# Shaping a nanobody's interface with Cas2

Target, the CRISPR-associated protein Cas2 from unclassified Gammaproteobacteria: MKYAVVINLDYSSHPQALLGRLWQDIKHGMEEAGFARDGRCFTIQLPREQACALARSVMEQLAAQSEYHAHHIHSYLKDFYGYDVSATTNLLVAPLDGIVVRQERED

Starting nanobody: QVQLQESGGGLVQAGGSLRLSCKASGIIFSLTLFTWYRQAPGKERELVALISGGGLTYTVDSVKGRFTISRDNVQNTVYLEMNNLKPEDTAVYYCNAQDTVTLEHYWGQGTQVTVSS

The predicted pose of the binder on its target:
Amino acid sequence: MKYAVVINLDYSSHPQALLGRLWQDIKHGMEEAGFARDGRCFTIQLPREQACALARSVMEQLAAQSEYHAHHIHSYLKDFYGYDVSATTNLLVAPLDGIVVRQERED
Amino acid sequence: QVQLQESGGGLVQAGGSLRLSCKASGIIFSLTLFTWYRQAPGKERELVALISGGGLTYTVDSVKGRFTISRDNVQNTVYLEMNNLKPEDTAVYYCNAQDTVTLEHYWGQGTQVTVSS
């Protein structure tokens, strides 16, 4: 089971320096929890409940830091959601026009 | 070869405390994600708390501030300290372990917690 968590910050509403620092802390915390990152998408080989619990714990740990303590950390977030990666379709594997690839067997 | 043994359940009055233990063997304890689940009669099993190999913890809102998860890497044991227990905490509590390298899941047999009003 592979689960994805998408995190986007609300850059339109908050100071850039604070959000830049928060993003670095988010990246570090999510990777320390075991997530692999591709841009704003973090993936892990865990079921939904465990993956979501880990992602929430990263945010709770950050929220407890003094720099973020006086604000609800979720007020800095534009997106914080997850989805099951098995429900996605990879459109890069569509057949190429005019090309047929065959694998020969050898006995 | 991997075994999880839960203990520490029992009968307690509302407002009381219990500490559950999950002793693990046959697993690389420091690389293992441990999760406590519970299941009340007629209800689905629900996640209660987890602790990563690195010590990151999470506790669900319904027990936050009352339950604390911890680990002892010398004794290969995970604890769930439950304070200010309420009748709605009555359930069978299960320890789940996942080796974050192999991704294998393991379950204990559970320990009963009963909170009387």

The site spans a target loop, Gln45 to Pro47, and the helix that follows it. The binder's CDR3 loop meets the target loop, CDR2 lies along the helix, and binder Thr35 and Asn96 hydrogen-bond to target Gln50. Numbering runs sequentially along each chain, without an antibody scheme.

All structures and binding effects here are computed, not measured. Each variant adds substitutions to the incumbent, the best binder so far, and is compared with it.

## CDR3 and the neighboring loops

Quick check on T100S: gain, loss, or wash?

Prediction: Gain, and this variant becomes the incumbent. Neither threonine nor serine at this CDR3 position keeps a steady hold on the target, so the contacts do not explain it.

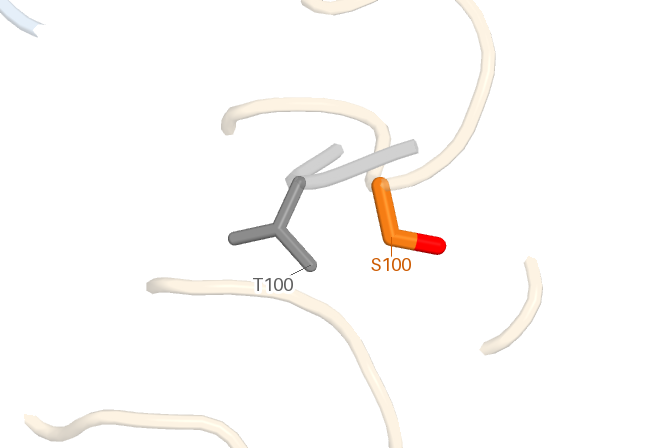
T100S has no target residue near enough to draw; close-ups show old side chains gray, new ones orange and target residues blue. The close-ups each come from a single predicted structure, whose polar contacts are dashed; the discussion ignores those that don't recur across predictions.

Say we put G54N/L56I/Q98L into the binder. Gain, loss, or no real change?

Prediction: A large loss, with no reliable bound arrangement. In the incumbent, Leu56 rests against target Ser57, Val58 and Gln61, and Gln98 hydrogen-bonds to the backbone of target Gln45. Leucine's side chain cannot supply that bond, though any of the substitutions could be responsible.

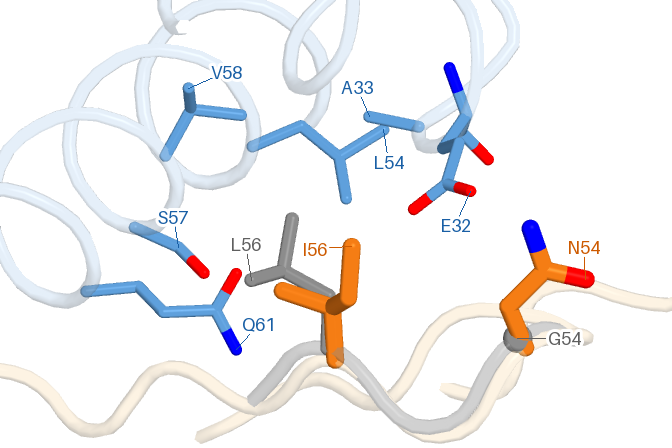
L56I and G54N, overlaid on the earlier pose, near target Ser57, Val58 and Gln61.

How does F34Y/S52Y/Q98R alter the interaction?

Prediction: It is greatly diminished, and the binder cannot be placed with confidence. Beforehand, binder Phe34 has no lasting target contact and Ser52 only grazes target Leu54. All three side chains grow, so crowding is possible, but the cause is unresolved.

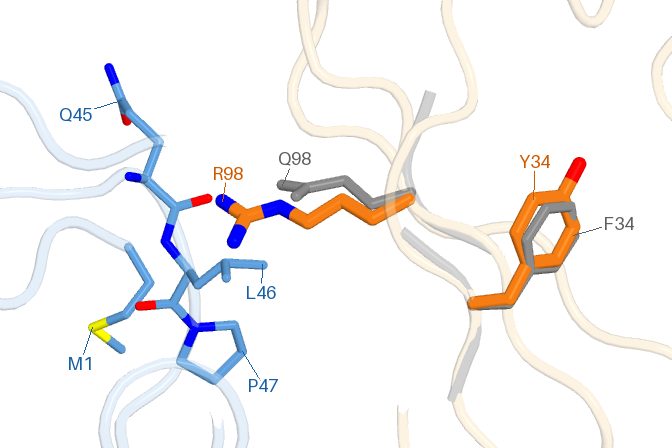
Q98R and F34Y, overlaid on the earlier pose, with target Gln45, Leu46 and Pro47.

## The target helices and adjoining loop

Assume L56Y/H105F is introduced. Is binding expected to drop?

Prediction: No, it rises sharply, and both substitutions are carried forward. In CDR2, Tyr56 keeps leucine's contacts, reaches target Gly29, Glu32 and Ala33, and hydrogen-bonds to Glu32. In CDR3, Phe105 settles against target Leu46 and Pro47, which histidine only brushes. Both rings plausibly cover the surface better, although their shares are not separated here.

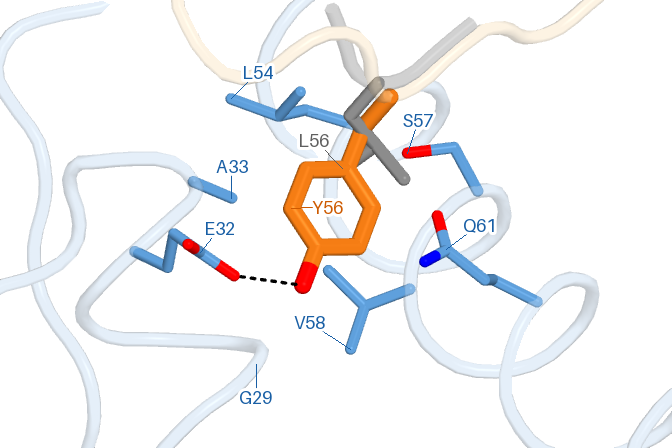
L56Y among target Gly29, Glu32, Ala33, Ser57, Val58 and Gln61.

What does Y58D do to affinity?

Prediction: Lowers it greatly. Tyr58 in CDR2 lies across target Ala53, Arg56, Ser57 and Glu60. Aspartate keeps only the packing against Ala53 and brings a negative charge near Glu60, probably adding repulsion to lost coverage.

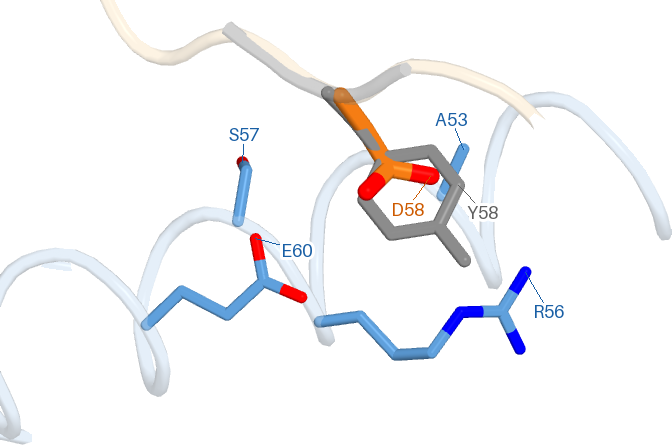
Y58D beside target Ala53, Arg56, Ser57 and Glu60.

Quick check on N96D/Q98L/F105L: gain, loss, or wash?

Prediction: A large loss, leaving the binding geometry uncertain. These CDR3 changes put a charge on the partner of target Gln50, remove the side chain that bonds to target Gln45, and take away the ring against target Leu46 and Pro47. Each could contribute.

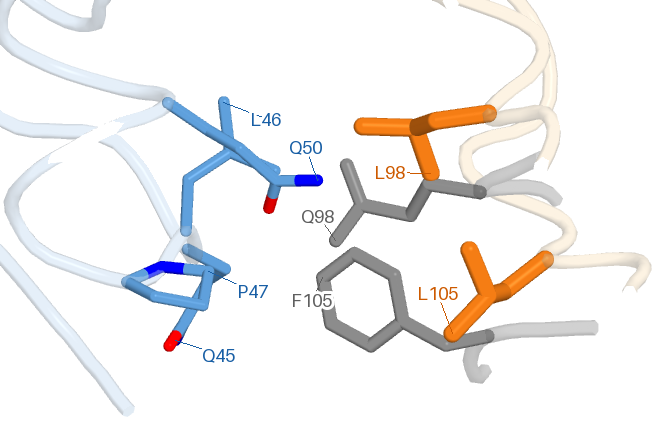
Q98L and F105L with target Gln45, Leu46, Pro47 and Gln50.

Say we introduce S52A/Y56N. Gain, loss, or no real change?

Prediction: Loss. Binder position 52 stays at the fringe, while Asn56 trades tyrosine's broad packing and bond to target Glu32 for a hydrogen bond to target Ser57. The shorter reach is the likely cost.

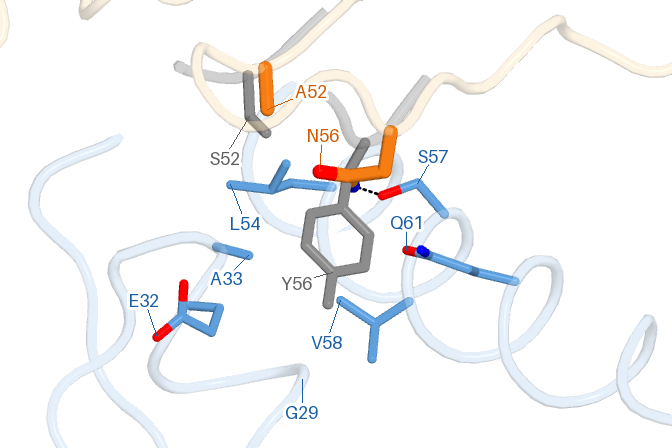
Y56N and S52A near target Glu32, Ala33, Leu54 and Ser57.

How does S52Y/G55R/Q98F alter the interaction?

Prediction: It is enhanced, giving a new incumbent. In CDR2, Tyr52 packs against target Ala33, and Arg55 adds what glycine lacks: a salt bridge to target Glu32 and contact with target Gln61. Binder Phe98 gives up the bond to target Gln45 but stays against the hydrophobic Leu46. The credit belongs to the set.

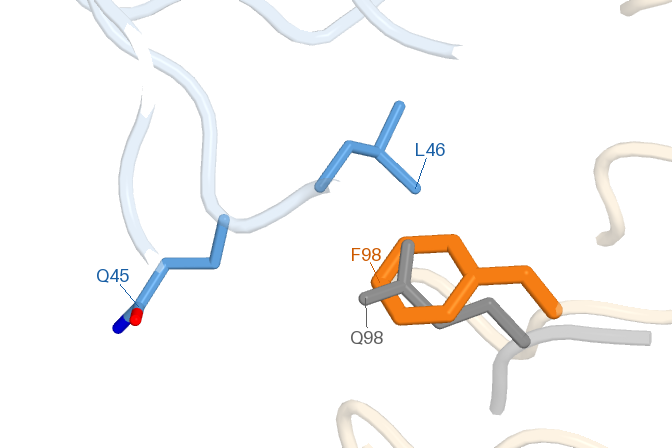
Q98F beside target Gln45 and Leu46.

## Around target Glu32, Gln45 and Gln50

Assume Y56F/N96G is introduced. Is binding expected to drop?

Prediction: Yes, steeply. Binder Phe56 lacks the hydroxyl for bonding to target Glu32, and Gly96 loses the bond to target Gln50. Binder Thr35 also lets go of Gln50. New hydrogen bonds from framework Tyr37 to target Glu49 and Gln50 apparently do not compensate.

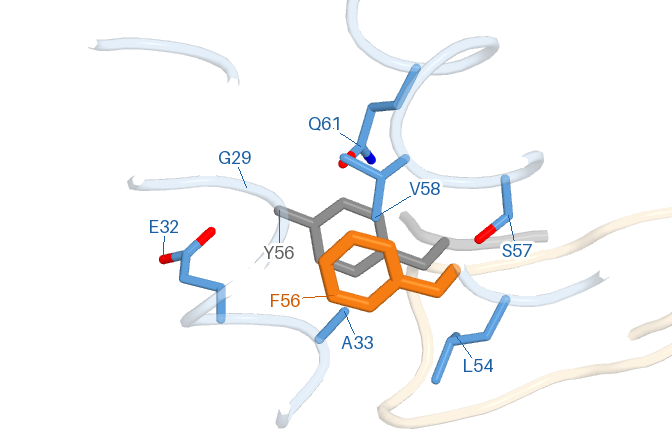
Y56F with target Glu32, Ala33, Leu54 and Val58.

What does Y56L/N96G do to affinity?

Prediction: Lowers it greatly, and no dependable complex emerges. Again the side chains that hydrogen-bond to target Glu32 and Gln50 disappear together, which may loosen two separate anchors.

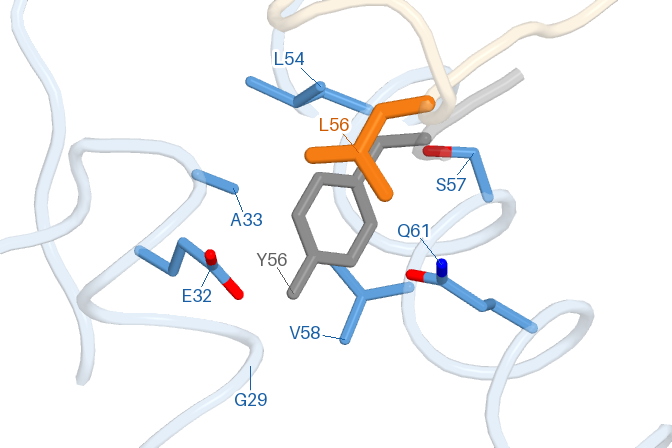
Y56L near target Glu32, Ala33, Ser57 and Val58.

Quick check on L103F: gain, loss, or wash?

Prediction: Wash, so the incumbent stays. Either side chain at this CDR3 position leans on target Gln45, and the ring finds no additional partner.

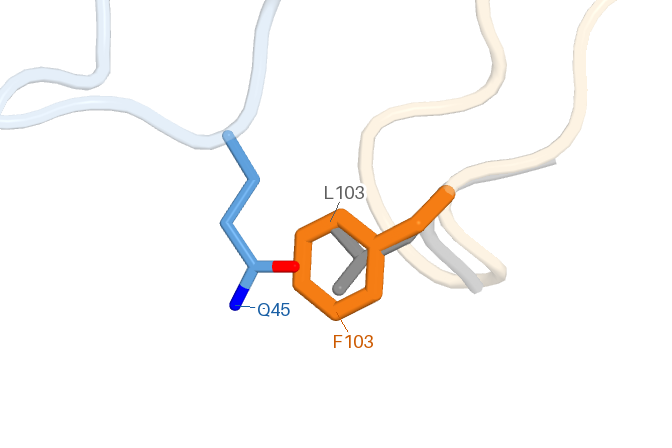
L103F beside target Gln45.

Say we make Y56L alone. Gain, loss, or no real change?

Prediction: Loss. Leucine packs against target Ala33, Leu54, Ser57 and Val58 but misses Gly29, Glu32 and Gln61, suggesting that tyrosine's length and hydroxyl matter. The drop is smaller than with Y56L/N96G, which implies that binder Asn96 contributes too.

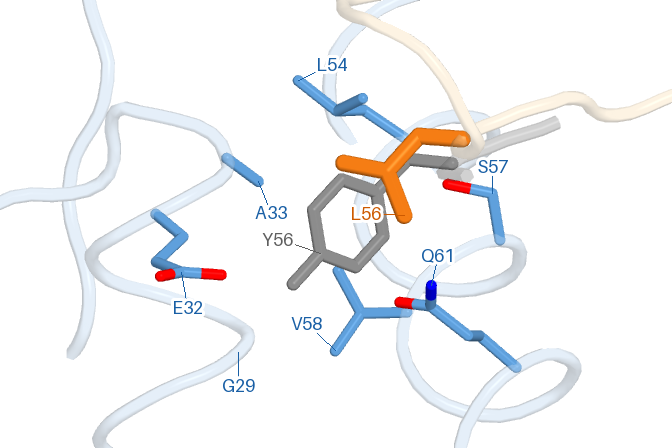
Y56L among target Glu32, Ala33, Leu54, Ser57 and Val58.

How does L103I alter the interaction?

Prediction: It is essentially unaltered, and the binder keeps Leu103. Isoleucine meets target Gln45 as leucine does, so this contact seems tolerant of different hydrophobic shapes.

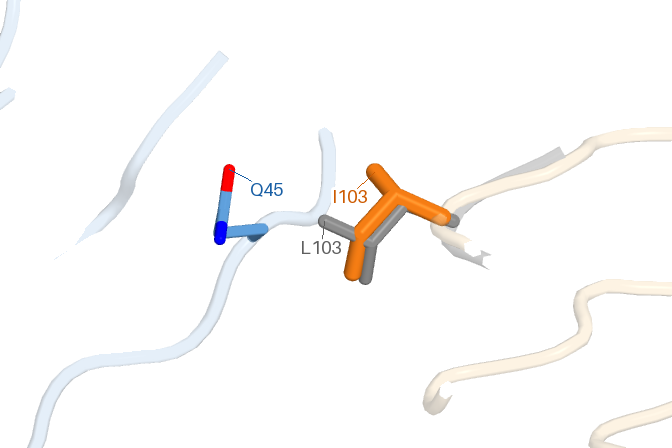
L103I next to target Gln45.

Assume R55L is introduced. Is binding expected to drop?

Prediction: Yes, it drops. Leucine only skims target Glu32 and Gln61, and binder Tyr58 loses contact with target Ser57. Arginine's reach and positive charge probably suit the acidic Glu32, with which leucine cannot form a salt bridge.

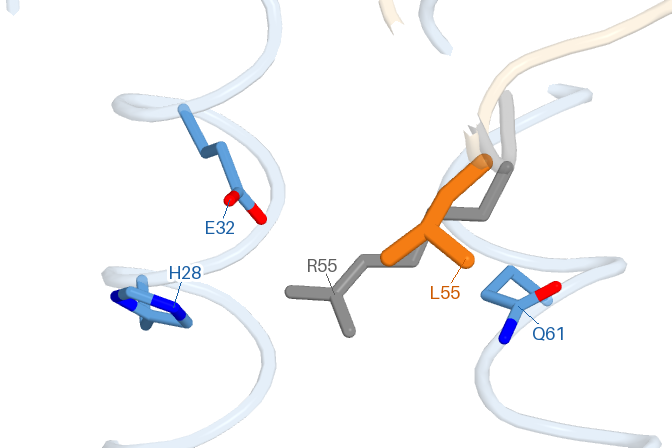
R55L with target His28, Glu32 and Gln61.

## The Ala53 and Leu54 patch and its flanks

What does L33R/Y52A/F98W do to affinity?

Prediction: Lowers it greatly, and the binder shifts. Arg33 in CDR1 still meets target Leu46, and binder Ala52 touches target Ala33 and Leu54, but Trp98 loses phenylalanine's hold on Leu46. Binder Thr35 and Tyr37 both disengage from target Gln50, so the cost may lie in the overall rearrangement.

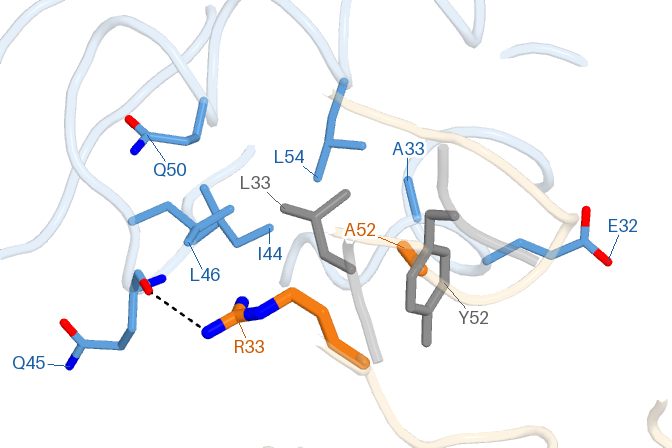
Y52A and L33R with target Ala33, Leu46, Gln50 and Leu54.

Quick check on L50Q/Y52R/Y58L: gain, loss, or wash?

Prediction: A large loss, with no trustworthy placement. The incumbent's Leu50 covers target Gln50, Ala53 and Leu54, while its Tyr52 and Tyr58 also lie on the helices. Adding polarity and removing both rings plausibly undermines this CDR2 surface.

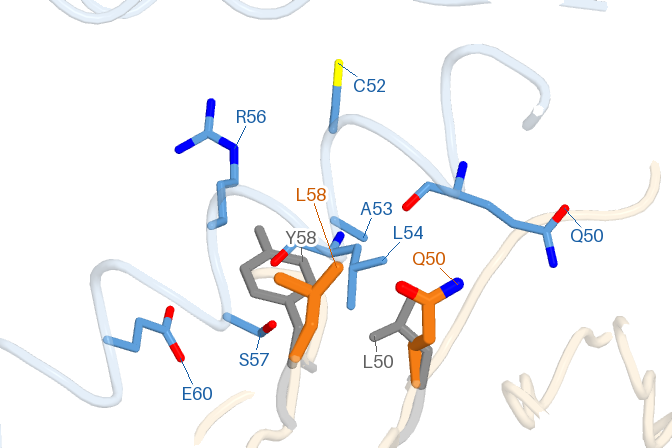
Y58L and L50Q, overlaid on the earlier pose, near target Gln50, Ala53, Leu54 and Glu60.

Say we build R55H/Y58V/L103H into the binder. Gain, loss, or no real change?

Prediction: A large loss, and the variant's contacts are too uncertain to read. It lacks both the arginine that pairs with target Glu32 and the ring that stretches from target Ala53 to Glu60. The effect of histidine at binder position 103 cannot be separated out.

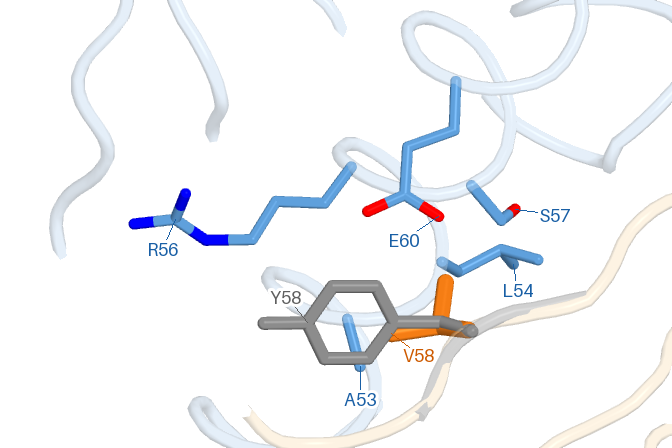
Y58V, overlaid on the earlier pose, with target Ala53, Arg56, Ser57 and Glu60.

How does L50N alter the interaction?

Prediction: It is diminished. Asparagine keeps target Ala53 but loses Gln50 and Leu54, and binder Tyr56 slips off target Ala33. Although binder Tyr52 picks up Leu54, a polar amide seems a poorer match for this largely nonpolar patch.

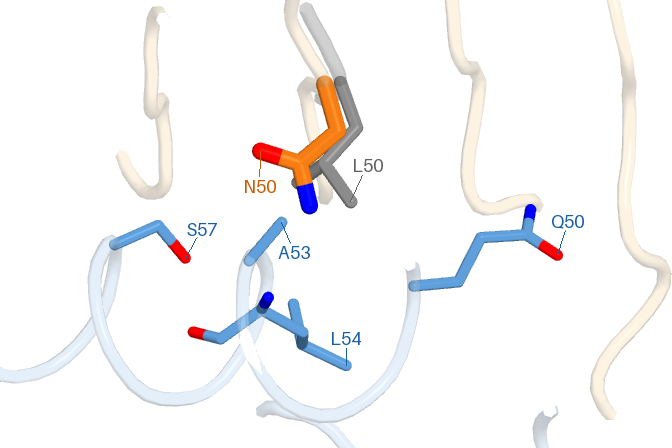
L50N beside target Gln50, Ala53, Leu54 and Ser57.

Assume Y52E/Y56K/F105W is introduced. Is binding expected to drop?

Prediction: Yes, sharply, with no convincing bound structure. Charged side chains replace both tyrosines that meet target Ala33, and a bulkier ring replaces the one against target Leu46 and Pro47. Lost packing and crowding are both possible causes.

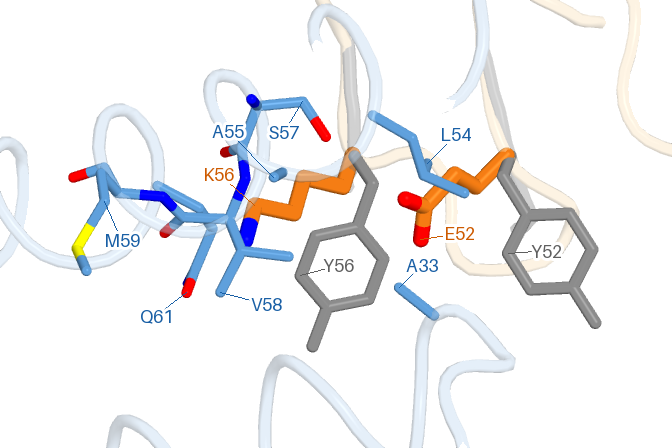
Y56K and Y52E, overlaid on the earlier pose, near target Ala33, Leu54, Val58 and Gln61.

## The whole interface

The best design carries S52Y/G55R/L56Y/Q98F/T100S/H105F and is predicted to bind far better than the starting nanobody, with a confidently modelled interface.

Its sequence: QVQLQESGGGLVQAGGSLRLSCKASGIIFSLTLFTWYRQAPGKERELVALIYGGRYTYTVDSVKGRFTISRDNVQNTVYLEMNNLKPEDTAVYYCNAFDSVTLEFYWGQGTQVTVSS

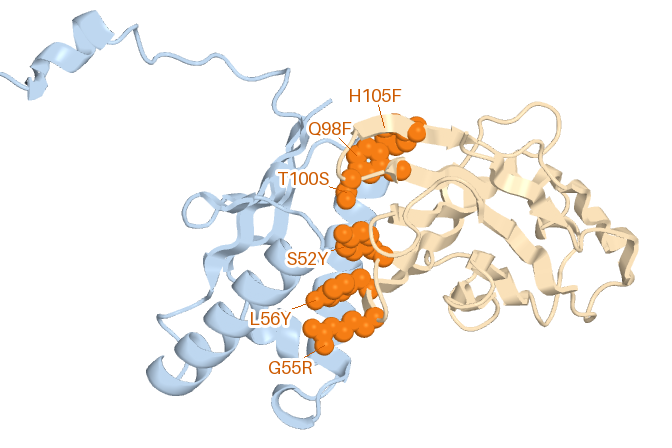
The final complex, with the target pale blue, the binder pale orange and side chains that differ from the start as orange spheres.

Against the target helices, the predictions favor broad CDR2 packing with well-placed polar groups. Binder Tyr56 spans both helices and hydrogen-bonds to target Glu32, which also pairs with the long, positive Arg55. Binder position 50 does best with a hydrophobic leucine over target Ala53 and Leu54, and position 58 with a tyrosine along the helix. Framework Lys64, never varied, forms a salt bridge with target Glu60.

Near the target loop, they favor keeping binder Thr35 and Asn96 as hydrogen-bond partners for target Gln50. Phenylalanines at binder positions 98 and 105 appear to suit the nonpolar surface of target Leu46 and Pro47, though neither is tested alone, nor is binder Tyr52. Position 103 accepts leucine, isoleucine or phenylalanine, and Ser100 helps for no visible reason.

The predictions argue against negative charge near target Glu60, shorter side chains at binder positions 55 and 56, a small polar residue at 50, and stripping target Gln50 of its partners.